Designing a minibinder against TsaE

The site on TsaE, a tRNA threonylcarbamoyladenosine biosynthesis protein from Planctomycetota, posed a mixed chemical problem. Acidic helices lay beside a strand and loops bearing hydrophobic side chains, so a binder had to accommodate charge, backbone hydrogen bonding and nonpolar surface together. No experiment was done, and all structures and binding effects here are computed predictions.

Target sequence: MAPSSRCSRGDGSMTGRDPSPTAATVIVTIADEAALGPLARALAATLPARAFLALDGDLGAGKTTFVKALAAAAGIDPAEVVSPTFGLVHVHPLPDGHRAERLVHADLYRLAGCDDLFELGWEELTAAPGWVAAEWSKRIKPALPADRLDILLEVESETARRASFTGRGAALAPLLTALRALPGASSG

Starting 90-residue binder: MSESERERRRERRRRNTYFPIPGKLDLFEFLEDEMEEHPEKYLNVKPSELDERVEEGVEAFEKHKKKNNGKVNLSRERLRRLLRIVLRRP

Here is the predicted structure of the unmutated complex.
Amino acid sequence: MAPSSRCSRGDGSMTGRDPSPTAATVIVTIADEAALGPLARALAATLPARAFLALDGDLGAGKTTFVKALAAAAGIDPAEVVSPTFGLVHVHPLPDGHRAERLVHADLYRLAGCDDLFELGWEELTAAPGWVAAEWSKRIKPALPADRLDILLEVESETARRASFTGRGAALAPLLTALRALPGASSG
Amino acid sequence: MSESERERRRERRRRNTYFPIPGKLDLFEFLEDEMEEHPEKYLNVKPSELDERVEEGVEAFEKHKKKNNGKVNLSRERLRRLLRIVLRRP
């Protein structure tokens, strides 16, 4: 009988076994905003039906722009994707028949930690099928799913960004393979 | 920002905002209006002032709902917790 999780995986440190399960990292240089299109299409084509994307990076690093690009590649009108701000979580249905069914877009900037997740309905949101893209995910690091894609966005120049993708879990292997084939990709 | 751009942005947020508990959308719409009208109260709230601003926000929302013949479908305790998340500085 597994207790429900709040801020950390429910049974404390023993069930949180974080001996580094195999994780692989691909780094992609994004020369400008136009380079987001191919990257987003590769993600949309290879993400499993249930996926958690943990996005981090400083203010202005392009996290919301990245989510807009992913949404567009998955068939959502990118004009519908705006920062959730104090609404904290938006849910965007994906087109009928799409394997993921929906994109959950969360901005966790204002959270003090995992204890605030209950007020968002986080457990119900993340248990349902679909993709979750959580900006500022480090606010809830102990509550992040073990199987996830970590995305760190860093500014390299006025137009360029570096995106570090760490895939945790076997379901992300096709995604990492697709990313390695992109221009500007390297292993971390 | 033009008035029509502001209205379109508000419509997108209303359409897409997740509603884990009843009455949450009403609260967030109220807060968006309040932050625009009274930024000095609700933006950049110092940690030492947070409890006071949360209570002020609860009272203002309850008054707003009563004036508009609506009901607050959240307990005051839940309102406080939501307002704390929204107003707190990280």

Each variant carried replacements in the binder and was compared with the baseline, the best design up to that point.

Affinity following Ile21→Phe + Glu34→Met, with the starting design as reference, was predicted to increase. Neither original residue had steadily contacted the target. Phe21, in a loop, now grazed target Glu119, Met34 in helix 2 made no lasting contact, and binder Pro90 gained packing against target Arg110. Neither replacement could be credited alone, and both entered the baseline.

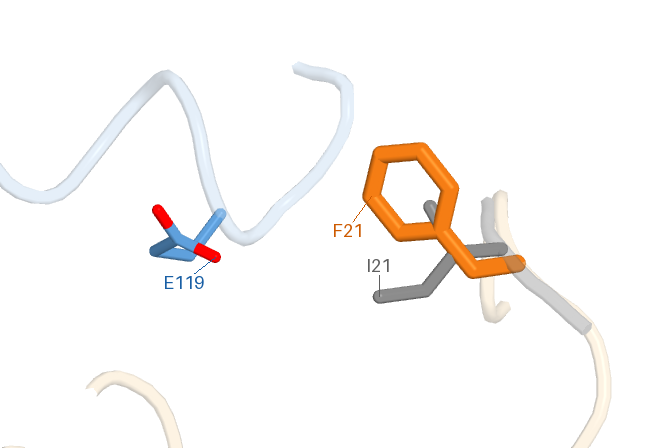
Ile21→Phe near target Glu119, with the old side chain gray, the new one orange and target residues blue. In every panel, a dashed line is a polar contact in that particular model; the discussion ignores those that don't recur across predictions.

The Tyr18→Ile variant, modelled with the target, was seemingly a weaker binder. This loop tyrosine had paired its backbone with target Val89, packed against target Val89, Val91 and Leu125, and hydrogen-bonded to target Glu124. Isoleucine, which lacks the ring and hydroxyl, gave no reliable placement, suggesting that hydrophobicity alone was insufficient.

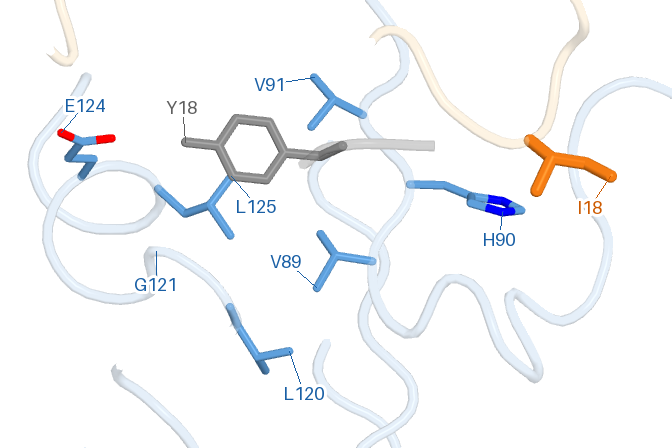
Tyr18→Ile, laid onto the earlier design's pose, with target Val89, Val91, Glu124 and Leu125.

With Asn16→Ser, the model indicated that affinity would probably fall. In helix 1, Asn16 had hydrogen-bonded to target Glu80, lain against target His90 and His92, and paired backbones with target Val91. Serine, perhaps too short, only brushed Val91 and His92. The binder shifted, and its Arg12 and Arg13 lost contacts.

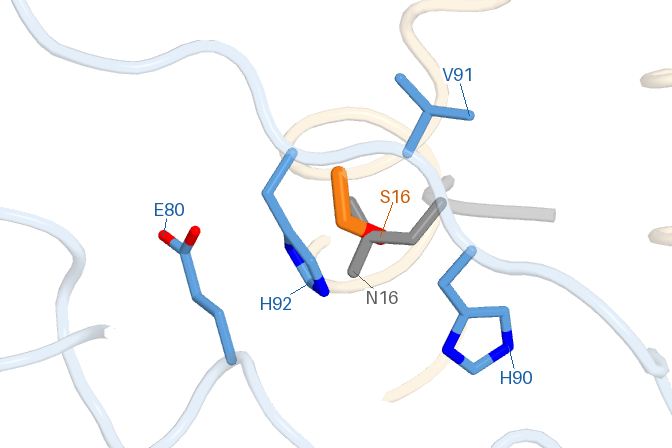
Asn16→Ser with target Glu80, His90, Val91 and His92.

Predicted binding after Arg78→Ala was worse than the baseline's. This helix 5 arginine had only skimmed target Glu119 in the baseline, yet alanine left the complex uncertain. So light a contact explained little, although charge attraction can act without close packing.

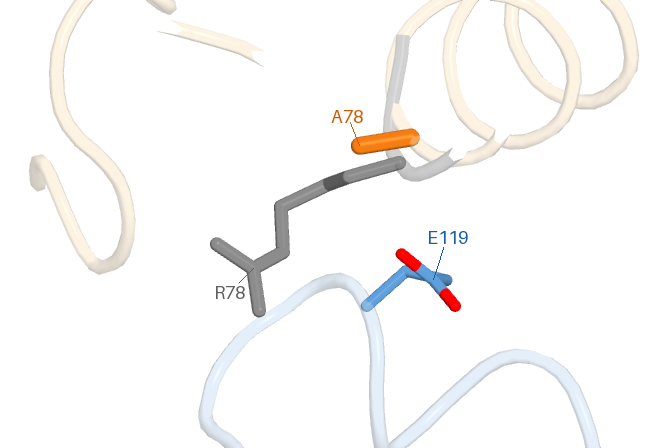
Arg78→Ala near target Glu119.

Following Arg88→Ala, computed affinity decreased. Arg88, in the binder's final loop, had hydrogen-bonded to the backbone of target Arg110, rested on target Ala112 and formed a salt bridge with target Asp116. Alanine, lacking reach and charge, kept only a faint contact with Arg110, and binder Pro90 lost its packing there.

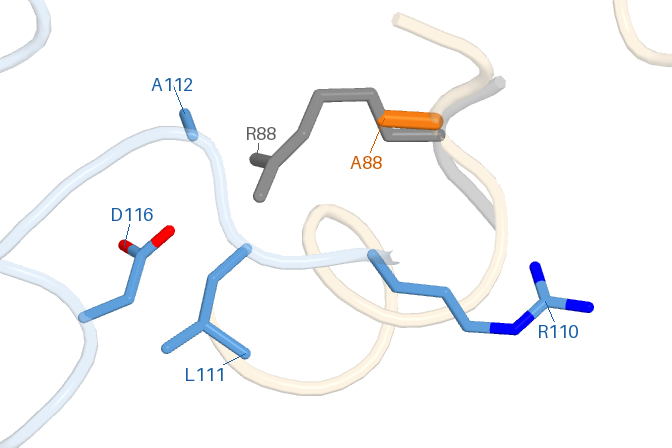
Arg88→Ala with target Arg110, Ala112 and Asp116.

The modelled Val86→Ser variant appeared to bind about as well as the baseline and was not adopted. This helix 5 position lost its packing against target Phe86 but kept its backbone hydrogen bond to target Arg110, while binder Pro90 slipped off that arginine. The backbone bond may have mattered more than the side chain.

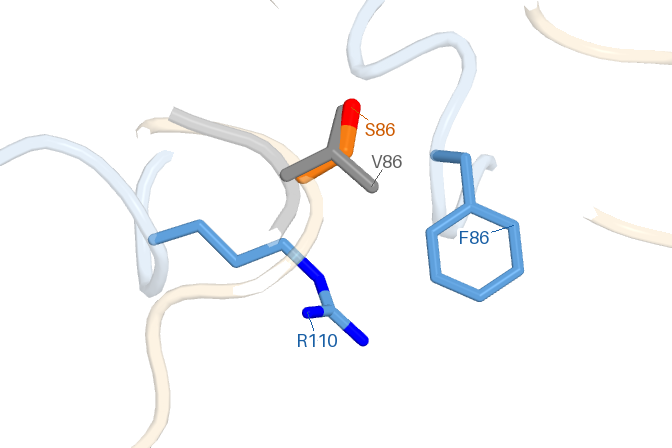
Val86→Ser with target Phe86 and Arg110.

With Arg78→Glu, affinity was expected to drop. The light touch on target Glu119 gave way to a complex that could not be modelled with confidence. Glutamate might repel this acidic patch, but neutral alanine had also fared worse, so loss of the positive charge was the simpler inference.

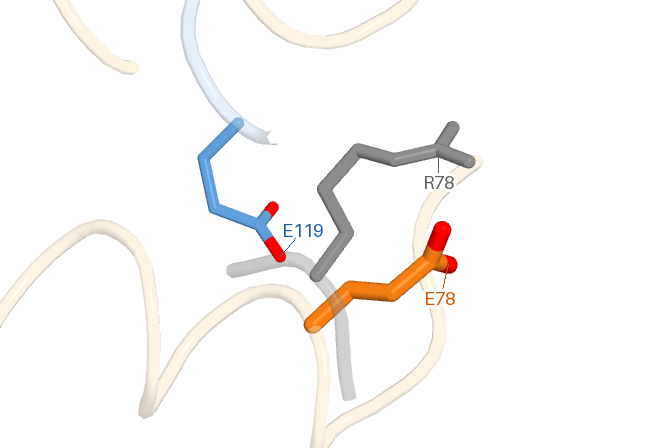
Arg78→Glu near target Glu119.

Binding after Arg88→Lys was computed to be poorer than the baseline's. Lysine preserved the charge, yet no dependable arrangement replaced arginine's contacts with target Arg110, Ala112 and Asp116. Taken with the alanine result, this suggested a need for arginine's reach and its flat, hydrogen-bonding guanidinium group.

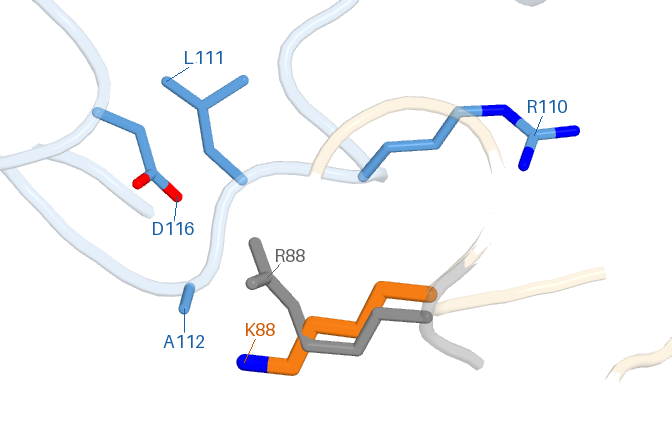
Arg88→Lys with target Arg110, Ala112 and Asp116.

Affinity following Arg81→Gln was predicted to decline. In helix 5, Arg81 had both lain against target Glu119 and formed a salt bridge with it. Neutral glutamine cannot form that bridge, which plausibly explained why the binder's position became uncertain.

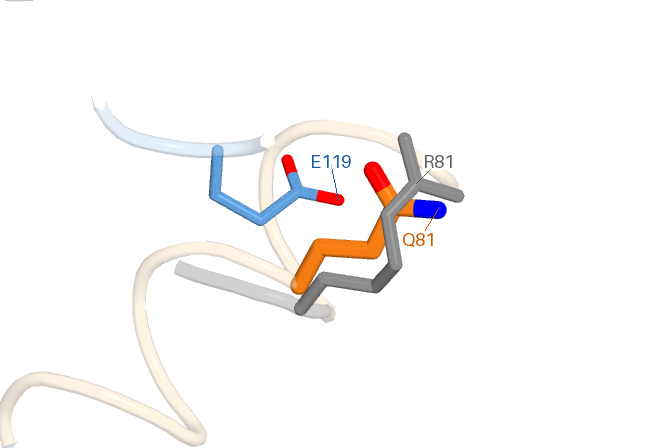
Arg81→Gln near target Glu119.

The Leu43→Asn variant was, as modelled, a stronger binder and became the baseline. Neither side chain at this helix 3 position made persistent contact with the target, so the contacts did not explain the gain.

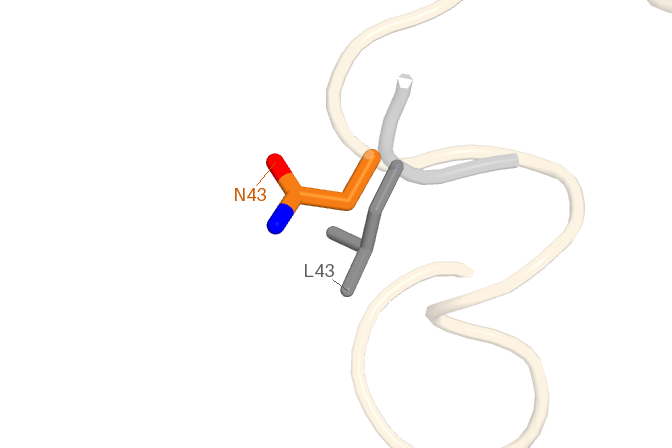
Leu43→Asn, with no target residue close enough to be drawn.

With Met35→Asp, the model suggested that affinity would rise, and the replacement was kept. Both side chains at this helix 2 position packed against target Phe86. New hydrogen bonds joined binder Lys24 to the backbone of target Gly87, binder Glu32 to target Thr85, and binder Asn43 to target Arg110. These may have outweighed the loss of binder Arg88's salt bridge and binder Arg81's packing.

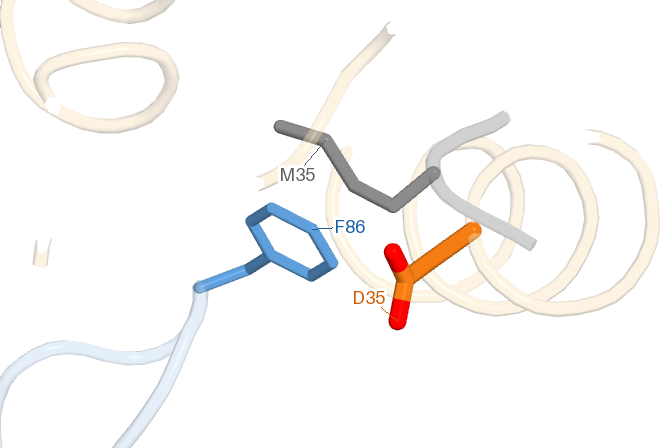
Met35→Asp beside target Phe86.

Predicted binding after Pro20→Met was far worse than the baseline's. This loop proline had sat against target Leu120 and Gly121, whereas methionine kept only Gly121. Binder Tyr18 and Lys24 also lost contacts, so proline's rigid ring may have held the whole loop in shape.

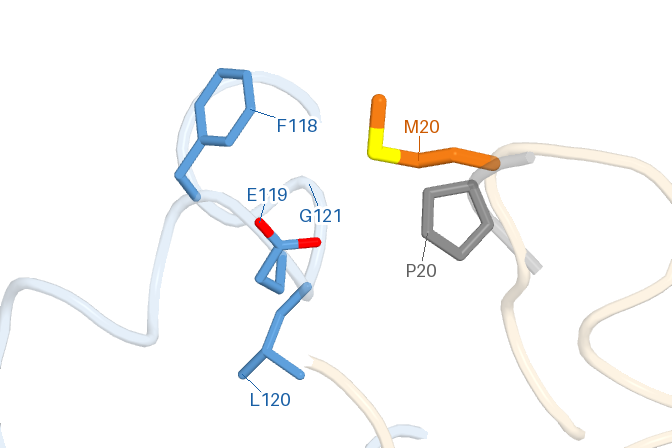
Pro20→Met with target Phe118, Glu119, Leu120 and Gly121.

Following Asn16→Gln, modelled affinity decreased. Glutamine retained the bonds to target Glu80 and Val91 and added one to target His90, but no longer packed against target His92. Despite gains elsewhere, binder Arg12 lost its bond to target Ala79 and binder Arg13 left target Thr85. With shorter serine also worse, asparagine's length seemed the best fit.

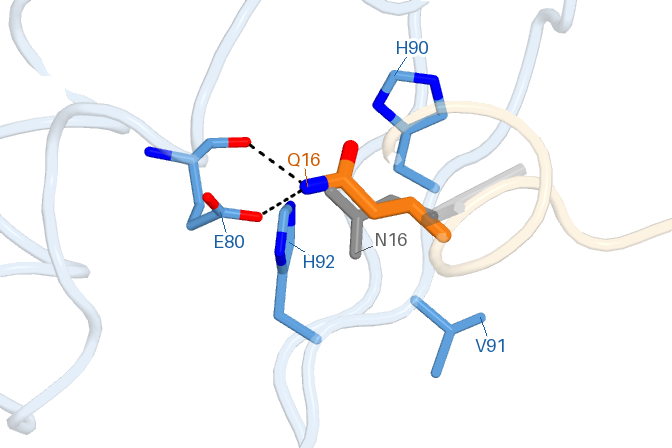
Asn16→Gln with target Glu80, His90, Val91 and His92.

The Leu31→Ile variant seemed, in the model, to bind more weakly. Both isomers packed against target Phe86 from helix 2, but binder Arg12 and Arg13 lost their holds on target Ala79 and Thr85. Branching nearer the backbone may have disturbed how the helices sat.

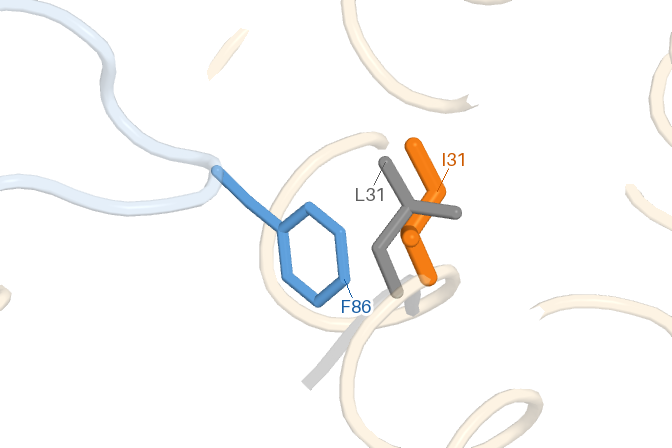
Leu31→Ile beside target Phe86.

With Ile85→Val, affinity was expected to fall sharply. From helix 5, isoleucine had packed against target Asp116 and Glu119, while valine, one carbon smaller, reached only Asp116. Binder Tyr18, Lys24 and Glu32 lost contacts too, suggesting that this snug fit helped seat the rest of the interface.

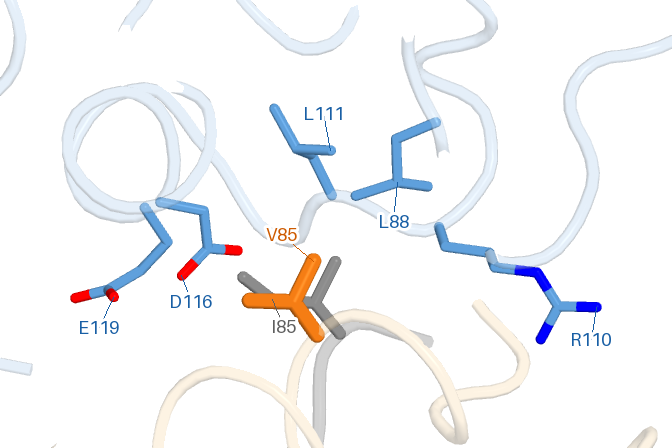
Ile85→Val with target Leu88, Arg110, Asp116 and Glu119.

Binding after Lys24→Gln was predicted to be better than the baseline's, and the replacement was kept. This helix 2 position traded a hydrogen bond to the backbone of target Gly87 for a glancing contact with target Glu119. Binder Phe21 now packed against target Phe118 and Glu119, and binder Arg81 against Glu119, which probably accounted for the gain.

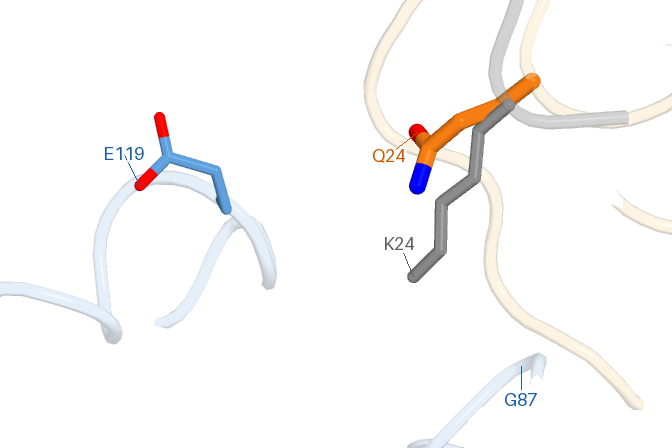
Lys24→Gln with target Gly87 and Glu119.

The best design therefore combined Ile21→Phe + Lys24→Gln + Glu34→Met + Met35→Asp + Leu43→Asn. It was predicted to bind far better than the start, with a confidently modelled interface.

Final binder sequence: MSESERERRRERRRRNTYFPFPGQLDLFEFLEDMDEEHPEKYNNVKPSELDERVEEGVEAFEKHKKKNNGKVNLSRERLRRLLRIVLRRP

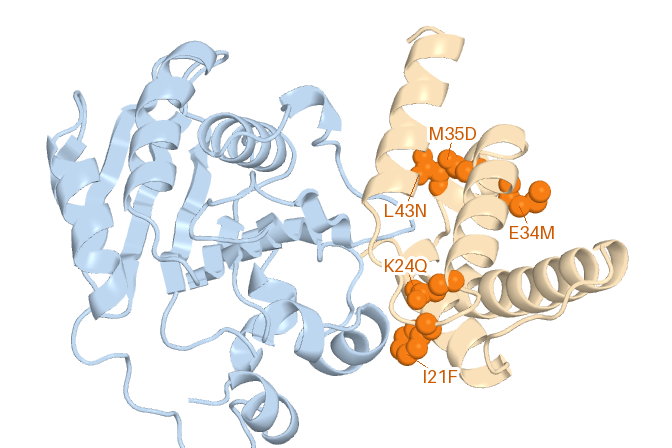
The final complex, with the target pale blue, the binder pale orange and side chains that differ from the start as orange spheres.

Overall, the predictions favored a binder that paired with the target's Val89–Val91 strand through Asn16 and Tyr18, with rigid Pro20 against target Leu120. On the acidic side they favored positive Arg78 and Arg81 facing target Glu119, a full-sized Ile85 beside them, and arginine specifically at binder position 88, near target Arg110. Around target Phe86 they preferred leucine at binder position 31, while accepting polar side chains at 35 and 86. The gains came at positions with few or no direct contacts. The changes to avoid were removing those arginines, giving up the rings at 18 and 20, and altering length or branching at 16, 31 or 85, where even conservative replacements weakened predicted binding.